# Substitutions in a minibinder against a HEAT repeat protein

The target was a HEAT repeat domain-containing protein from Thermococcaceae.

Target sequence: MPLFQFRGGKDKIKKLLEEGKFEEVLEKAKSDKKTLNHIIELLDDKNPGIVGDALLILTSVYKENPNINIDEKLVKKVLSFILHTNQYIKENAMTFAMAIAENMGEQFKEIFREEISRLLREGGKQEIAFALLLIQKLKLSEFRGDVEKLVSVEDKVILPFEGLKWVKVGDIAKNVLDHL

Starting minibinder sequence: MTLEEAVDKLLAKIEDPEKGDRVADAYGAYEAGEANSSDDLLEALYGARNDKLMVPVRRAARQIYEQQ

Here is the predicted structure of the unmutated complex.
């Protein structure tokens, strides 16, 4: 069992990322559960580049193998980054959260419901737009009233998803209403 | 990795020539310091994104954010 090298293994993975060896770490994380677990631990790192790289690696591994075990603790941790001020962290967290919503949204529906409420209450234009996408993905019609209030918002956002380049929040809201 | 290196790697992987041209043009404007060029480059990068290109697009975007 590699548990005896747990702390040393995380430091080695972090060092590889700091040295710019992203692809080496990514390929190892795809095939080695120990490396994947170290990547999850790096979500607590103080360096925003490391946290962002960890989120990106997790997303890439998950999209290639959606059968890896995603637990409630990890979902809550990922969602906690959506209001982060660092754009690399924030957008990578949005990407991972959307992938989780697509594949396991029913399992974590109450967690997503609570997060959507928080984003609508506390988020800026980008985070509110992301909440709108989650509402649509999860078909959460209880948010229809909140979505309707946003159809007149003229602020433009860019999101890390195809086709969402400097789009009005209100236009996103209108599209969500059409698909609830 | 530098922004130039990230953009070069991405351009080598983009199969749609229209999307490749948009990224290259936007990168040229960014290097020239043109107004709104960082927003335009981000738009071009995200316009080129798909599941195959997610990693290189996100790595290039990181370099833009770190230069701001």
């Amino acid at each position: 069992m590699p548990l005896f090298q747990f702390r040393g293994g995380k430091d080695k993975i972090k060092k590889l990322l700091e040295e710019g060896k992203f692809e080496e770490v990514l390929e190892k994380a795809k095939s080695d559960k120990k490396t994947l677990n170290h990547i999850i631990e790096l979500l607590d790192d103080k360096n925003p580049g490391i946290v962002g790289d960890a989120l990106l690696i997790l997303t890439s591994v998950y999209k290639e193998n959606p059968n890896i075990n995603i637990d409630e603790k990890l979902v809550k941790k990922v969602l906690s980054f959506i209001l982060h001020t660092n754009q690399y962290i924030k957008e990578n967290a949005m990407t991972f959260a959307m992938a989780i919503a697509e594949n396991m949204g029913e399992q974590f529906k109450e967690i997503f419901r609570e997060e959507i409420s928080r984003l609508l209450r506390e988020g800026g234009k980008q985070e509110i737009a992301f909440a709108l996408l989650l509402i649509q993905k999860l078909k959460l019609s209880e948010f229809r009233g909140d979505v309707e209030k946003l159809v007149s918002v003229e602020d433009k956002v860019i999101l890390p998803f195809e086709g969402l380049k400097w789009v009005k929040v209100g236009d996103i809201a209108k599209n969500v209403l059409d698909h609830l | 990795m530098t922004l130039e290196e990230a953009v070069d790697k991405l351009l080598a992987k983009i199969e749609d020539p229209e999307k490749g041209d948009r990224v290259a043009d936007a990168y040229g404007a960014y290097e020239a310091g043109e107004a709104n060029s960082s927003d335009d480059l981000l738009e071009a990068l995200y316009g080129a994104r798909n599941d195959k290109l997610m990693v290189p697009v996100r790595r290039a975007a990181r370099q833009i954010y770190e230069q701001q």

All structures and effects described here were computed, and none was measured by experiment.

## Arg59Tyr

Arg59, in binder helix 4, formed a salt bridge with target Asp53 and lay against target Phe22 and Leu56. Binding was examined for Arg59Tyr, and the prediction was a large loss relative to the parent sequence, here the starting design. The candidate could not be placed reliably on the target. A neutral ring cannot replace a salt bridge, which may explain the loss.

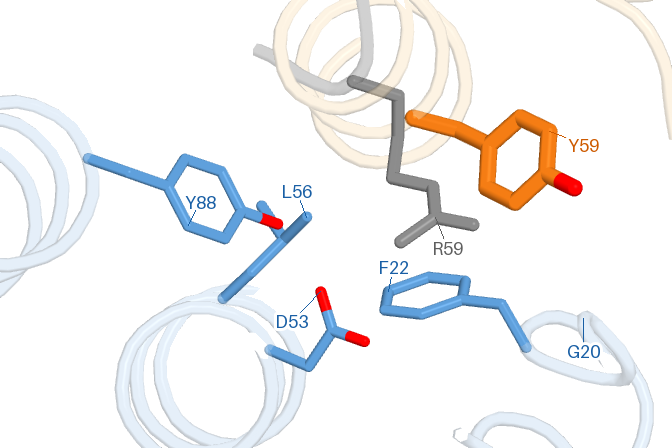
Arg59Tyr is shown with the old side chain in gray, the new one in orange, and target residues including Phe22, Asp53 and Leu56 in blue. Dashes in these pictures mark polar contacts in a single prediction; the text follows the consensus of the predictions, so the two can differ.

## Arg62Met

Binder Arg62, one turn along, also paired with target Asp53 and touched target Gly49 and Tyr88. As a variant of the parent sequence, Arg62Met was predicted to be a far weaker binder. No dependable binding mode emerged. Methionine is long and flexible but uncharged, suggesting that this position needed the positive charge.

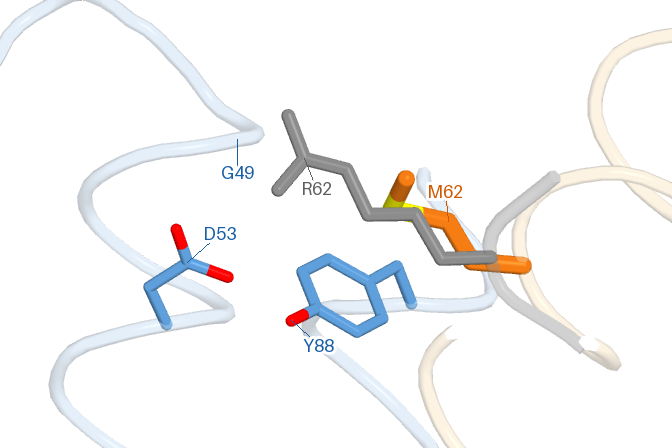
Arg62Met is shown with target Gly49, Asp53 and Tyr88.

## Tyr65Lys

Tyr65, near the end of binder helix 4, rested against target Gln87, Tyr88 and Glu91 and hydrogen-bonded to that glutamate. Per the model, Tyr65Lys probably impaired recognition severely. The binder's placement became uncertain. Lysine could in principle pair with glutamate, but that apparently did not make up for losing the broad aromatic surface.

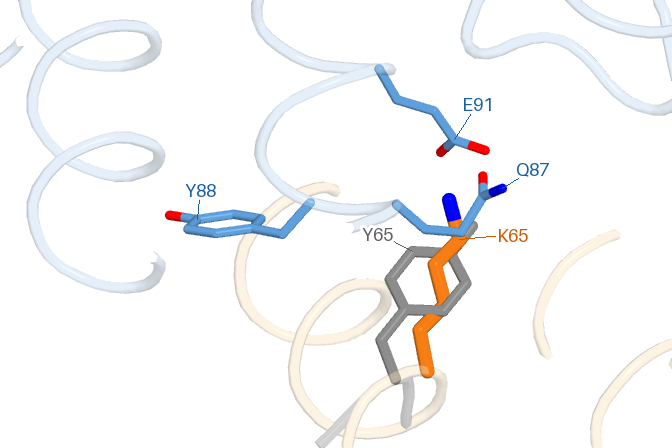
Tyr65Lys is overlaid on the parent's pose, with target Gln87, Tyr88 and Glu91.

## Asp8Glu

Asp8, in binder helix 1, had no persistent contact with the target. Binding was evaluated for Asp8Glu, which was predicted neither to help nor to hurt, and the substitution was not kept. Glutamate also stayed out of the interface, so its extra length presumably mattered little.

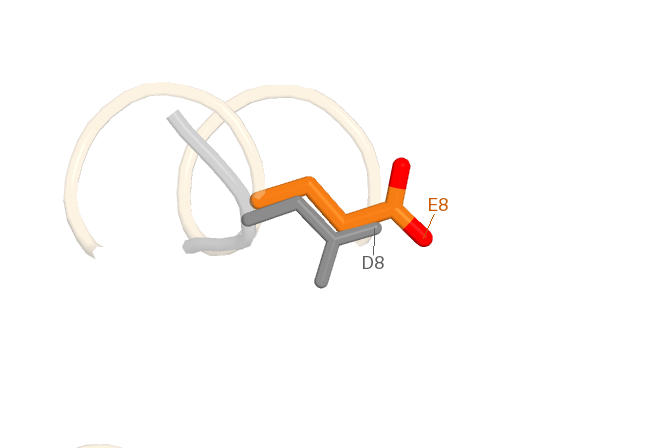
Asp8Glu is shown, with no target residue near enough to draw.

## Tyr65Ile

This candidate again replaced the binder tyrosine that met target Gln87, Tyr88 and Glu91. The computed result for Tyr65Ile was a large loss in binding relative to the parent sequence. The complex was too uncertain to assign contacts. Hydrophobicity alone seemed insufficient, perhaps because short, branched isoleucine lacks a ring's reach and flat face.

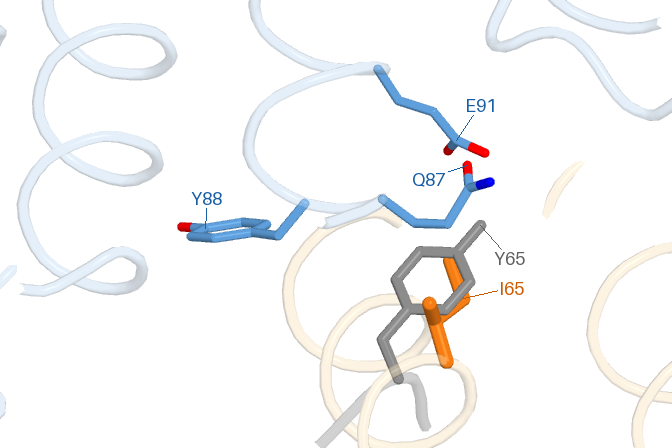
Tyr65Ile is shown with target Gln87, Tyr88 and Glu91.

## Arg59Ser

Binder Arg59 offered both a charge to target Asp53 and a packing surface to target Phe22 and Leu56. Arg59Ser was modelled as a weaker binder than the parent sequence. It found no well-defined position on the target. With both a large and a small neutral replacement faring poorly, the missing salt bridge was a plausible common cause.

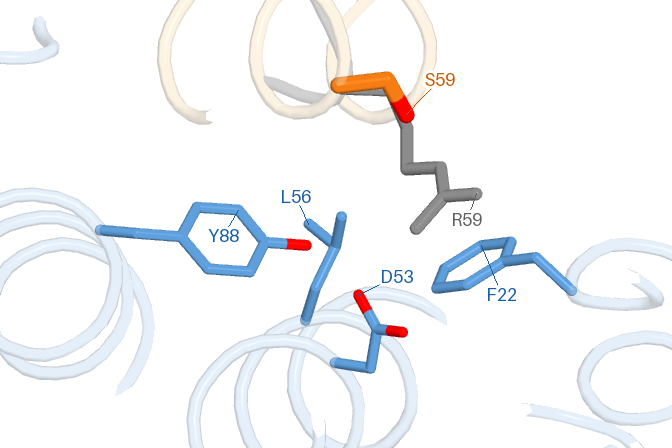
Arg59Ser is overlaid on the parent's pose, with target Phe22, Asp53, Leu56 and Tyr88.

## Tyr46Trp

Tyr46, in binder helix 3, hydrogen-bonded to target Glu91 and nestled against the target loop residues Ile158, Leu159 and Pro160. According to the model, Tyr46Trp probably impaired recognition. No trustworthy arrangement of the complex was obtained. Tryptophan lacks the hydroxyl, and its larger ring system may have fitted poorly between the target's helix and loop.

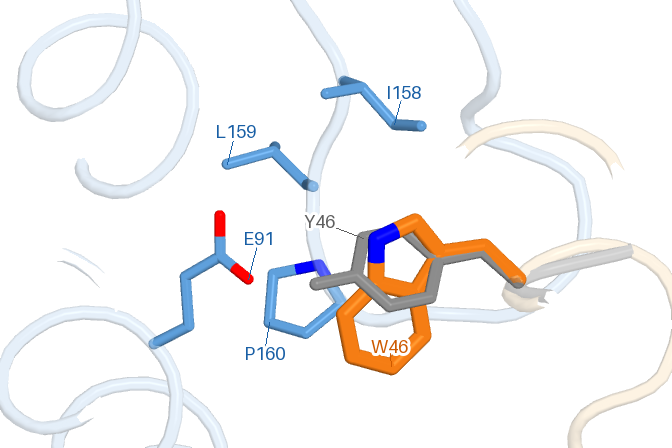
Tyr46Trp is overlaid on the parent's pose, with target Glu91, Ile158, Leu159 and Pro160.

## Arg49Gln

Arg49, in the binder loop between helices 3 and 4, touched target Pro160 and hydrogen-bonded to its backbone. Arg49Gln helped predicted binding greatly, and this candidate became the parent sequence.

Glutamine kept the backbone hydrogen bond without the packing. Meanwhile, binder Arg58 lost its salt bridge with target Glu91 and gained hydrogen bonds to target Thr95 and the Pro160 backbone. A backbone carbonyl needs no charged partner, so a compact amide may have served more economically, although the rearrangement around Arg58 could also have contributed.

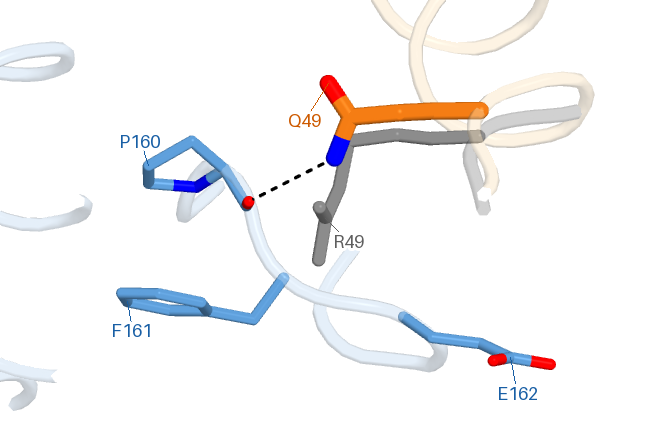
Arg49Gln is shown with target Pro160, Phe161 and Glu162.

## Gln63Glu

Binder Gln63 sat in helix 4 but made no lasting target contact. For Gln63Glu, the binding prediction was parity with the new parent sequence, which was retained. Glutamate found no steady partner either, suggesting that a charge can be tolerated on an interface helix where it does not engage the target.

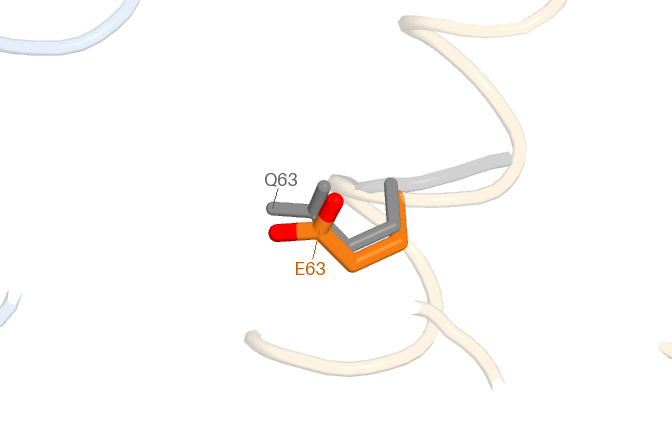
Gln63Glu is shown, with no target residue within drawing range.

## Leu3Ile

Leu3, early in binder helix 1, did not consistently touch the target. Leu3Ile was predicted to be about as effective a binder as the parent sequence and was not adopted. Isoleucine likewise made no stable contact, so this conservative exchange probably left the interface alone.

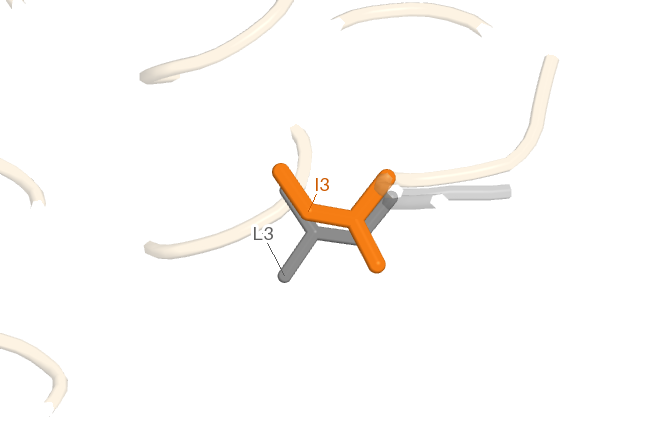
Leu3Ile is shown, with no target residue close enough to include.

## Glu43Asp

Glu43, in binder helix 3, lay against the target loop residues Lys165 and Trp166. Per the model, Glu43Asp probably left recognition intact, and the parent sequence stayed unchanged. Aspartate touched target Leu164 and Lys165 and hydrogen-bonded to their backbones. These interactions may have offset the lost contact with Trp166.

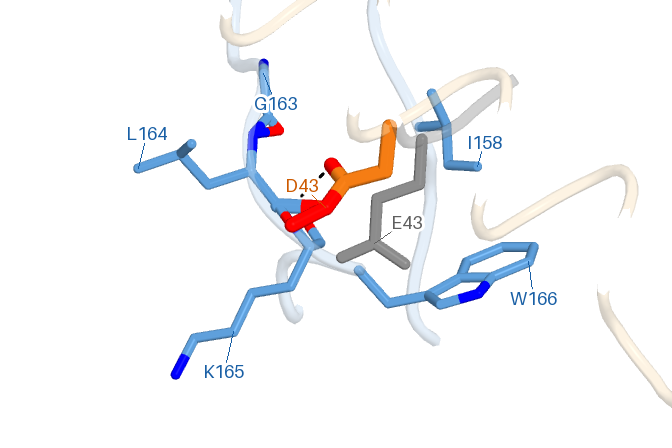
Glu43Asp is shown with target residues including Leu164, Lys165 and Trp166.

## Tyr65Gln

Binder Tyr65 still covered target Gln87, Tyr88 and Glu91, with a hydrogen bond to the last. Binding was computed for Tyr65Gln, which hurt it badly. Glutamine preserved the hydrogen bond and the Gln87 contact but no longer packed against Tyr88 or Glu91. This pointed to the ring's packing as the more valuable contribution.

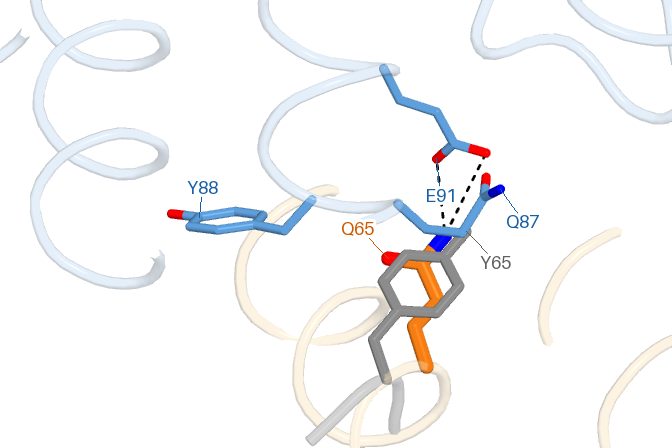
Tyr65Gln is shown with target Gln87, Tyr88 and Glu91.

## Arg58Met

In the parent sequence, Arg58 of binder helix 4 contacted target Leu56, Thr95 and Pro160, and hydrogen-bonded to target Asn92, Thr95 and the Pro160 backbone. Arg58Met was predicted to be a stronger binder and was carried forward alongside Arg49Gln.

Methionine settled against target Leu56, Glu91, Asn92 and Pro160, while binder Tyr46 regained contact with target Leu159. The arginine had already lost its salt bridge, so a flexible nonpolar chain may have filled this partly hydrophobic site without the cost of burying a charge. The substitution was tested only with Gln49 present.

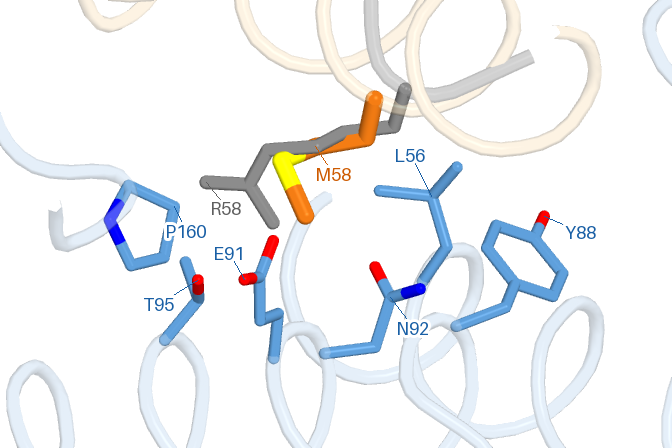
Arg58Met is shown with target residues including Leu56, Glu91, Asn92, Thr95 and Pro160.

## Asp51Arg

Asp51, at the start of binder helix 4, formed a salt bridge with target Lys63. When Asp51Arg was examined, the result was a large loss in predicted binding relative to the parent sequence. Arginine only grazed the lysine. Reversing the charge likely turned an attraction into a repulsion.

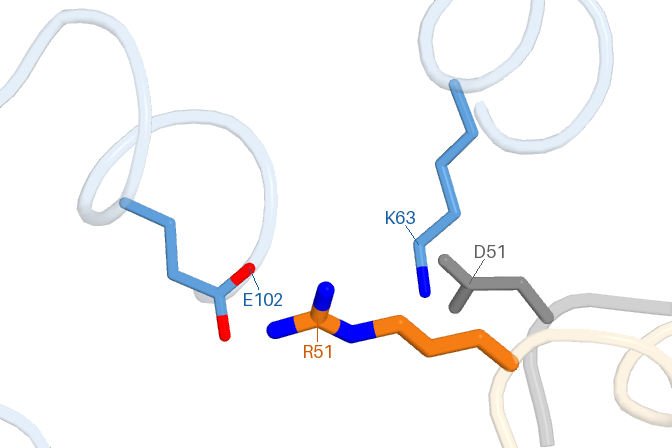
Asp51Arg is shown with target Lys63 and Glu102.

## Tyr65Phe

Binder Tyr65 now leaned on target Gln87 and Glu91 and retained its hydrogen bond to Glu91. Tyr65Phe was modelled as binding about as well as the parent sequence and was not kept.

Phenylalanine contacted target Gln87, Tyr88 and Glu91 without a hydrogen bond. Elsewhere, binder Met58 lost contact with target Asn92, and binder Arg59 with target Leu56. Set beside the lysine, isoleucine and glutamine candidates, this suggested that the ring mattered and the hydroxyl was dispensable.

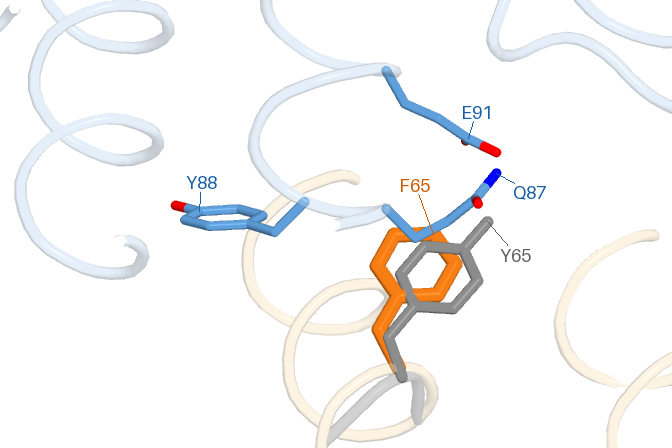
Tyr65Phe is shown with target Gln87, Tyr88 and Glu91.

## Glu43Ile

In this parent sequence, binder Glu43 touched target Ile158, Lys165 and Trp166 and hydrogen-bonded to the Trp166 backbone. The model indicated that Glu43Ile probably impaired recognition. Isoleucine met the same residues but could not form the hydrogen bond. Since aspartate had been tolerated, the loop seemed to prefer a carboxylate able to engage its backbone.

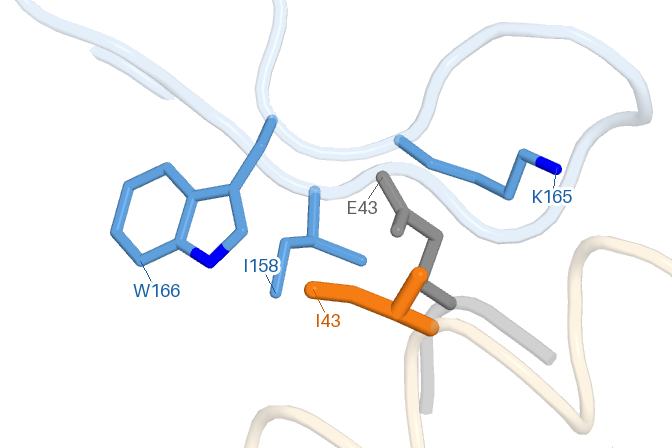
Glu43Ile is shown with target Ile158, Lys165 and Trp166.

## The resulting design

The best design was Arg49Gln+Arg58Met. It was predicted to bind far better than the starting sequence, and its interface was modelled with confidence.

Final sequence: MTLEEAVDKLLAKIEDPEKGDRVADAYGAYEAGEANSSDDLLEALYGAQNDKLMVPVMRAARQIYEQQ

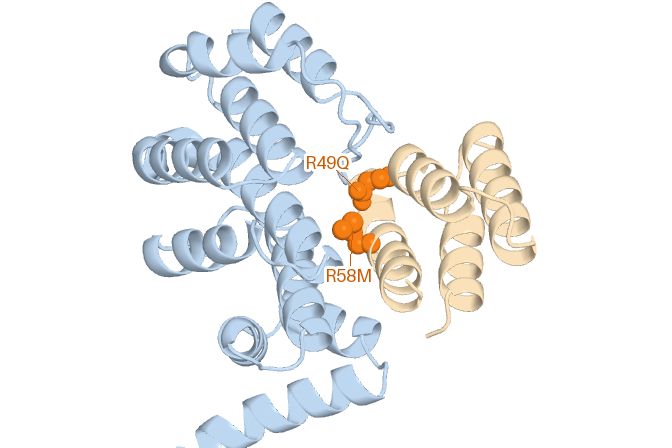
The whole final complex is shown with the target in pale blue, the binder in pale orange and the Arg49Gln+Arg58Met side chains as orange spheres.

## What this target wanted from a binder

Along binder helix 4, the predictions favored complementary charges: aspartate at position 51 for target Lys63, and arginines at 59 and 62 for target Asp53. Between them, they favored nonpolar methionine at 58, which joined the untested binder residues Met54 and Val55 around target Leu56. Position 65 called for an aromatic ring, either tyrosine or phenylalanine.

Facing the target loop from Ile158 to Trp166, the predictions favored an acidic residue at binder position 43, tyrosine at 46 and neutral, hydrogen-bonding glutamine at 49.

The changes to avoid, by these predictions, were removing or reversing the charges at 51, 59 and 62, losing the ring at 65, enlarging 46 to tryptophan and placing isoleucine at 43. Modest substitutions outside the interface, at 3, 8 and 63, offered no computed benefit.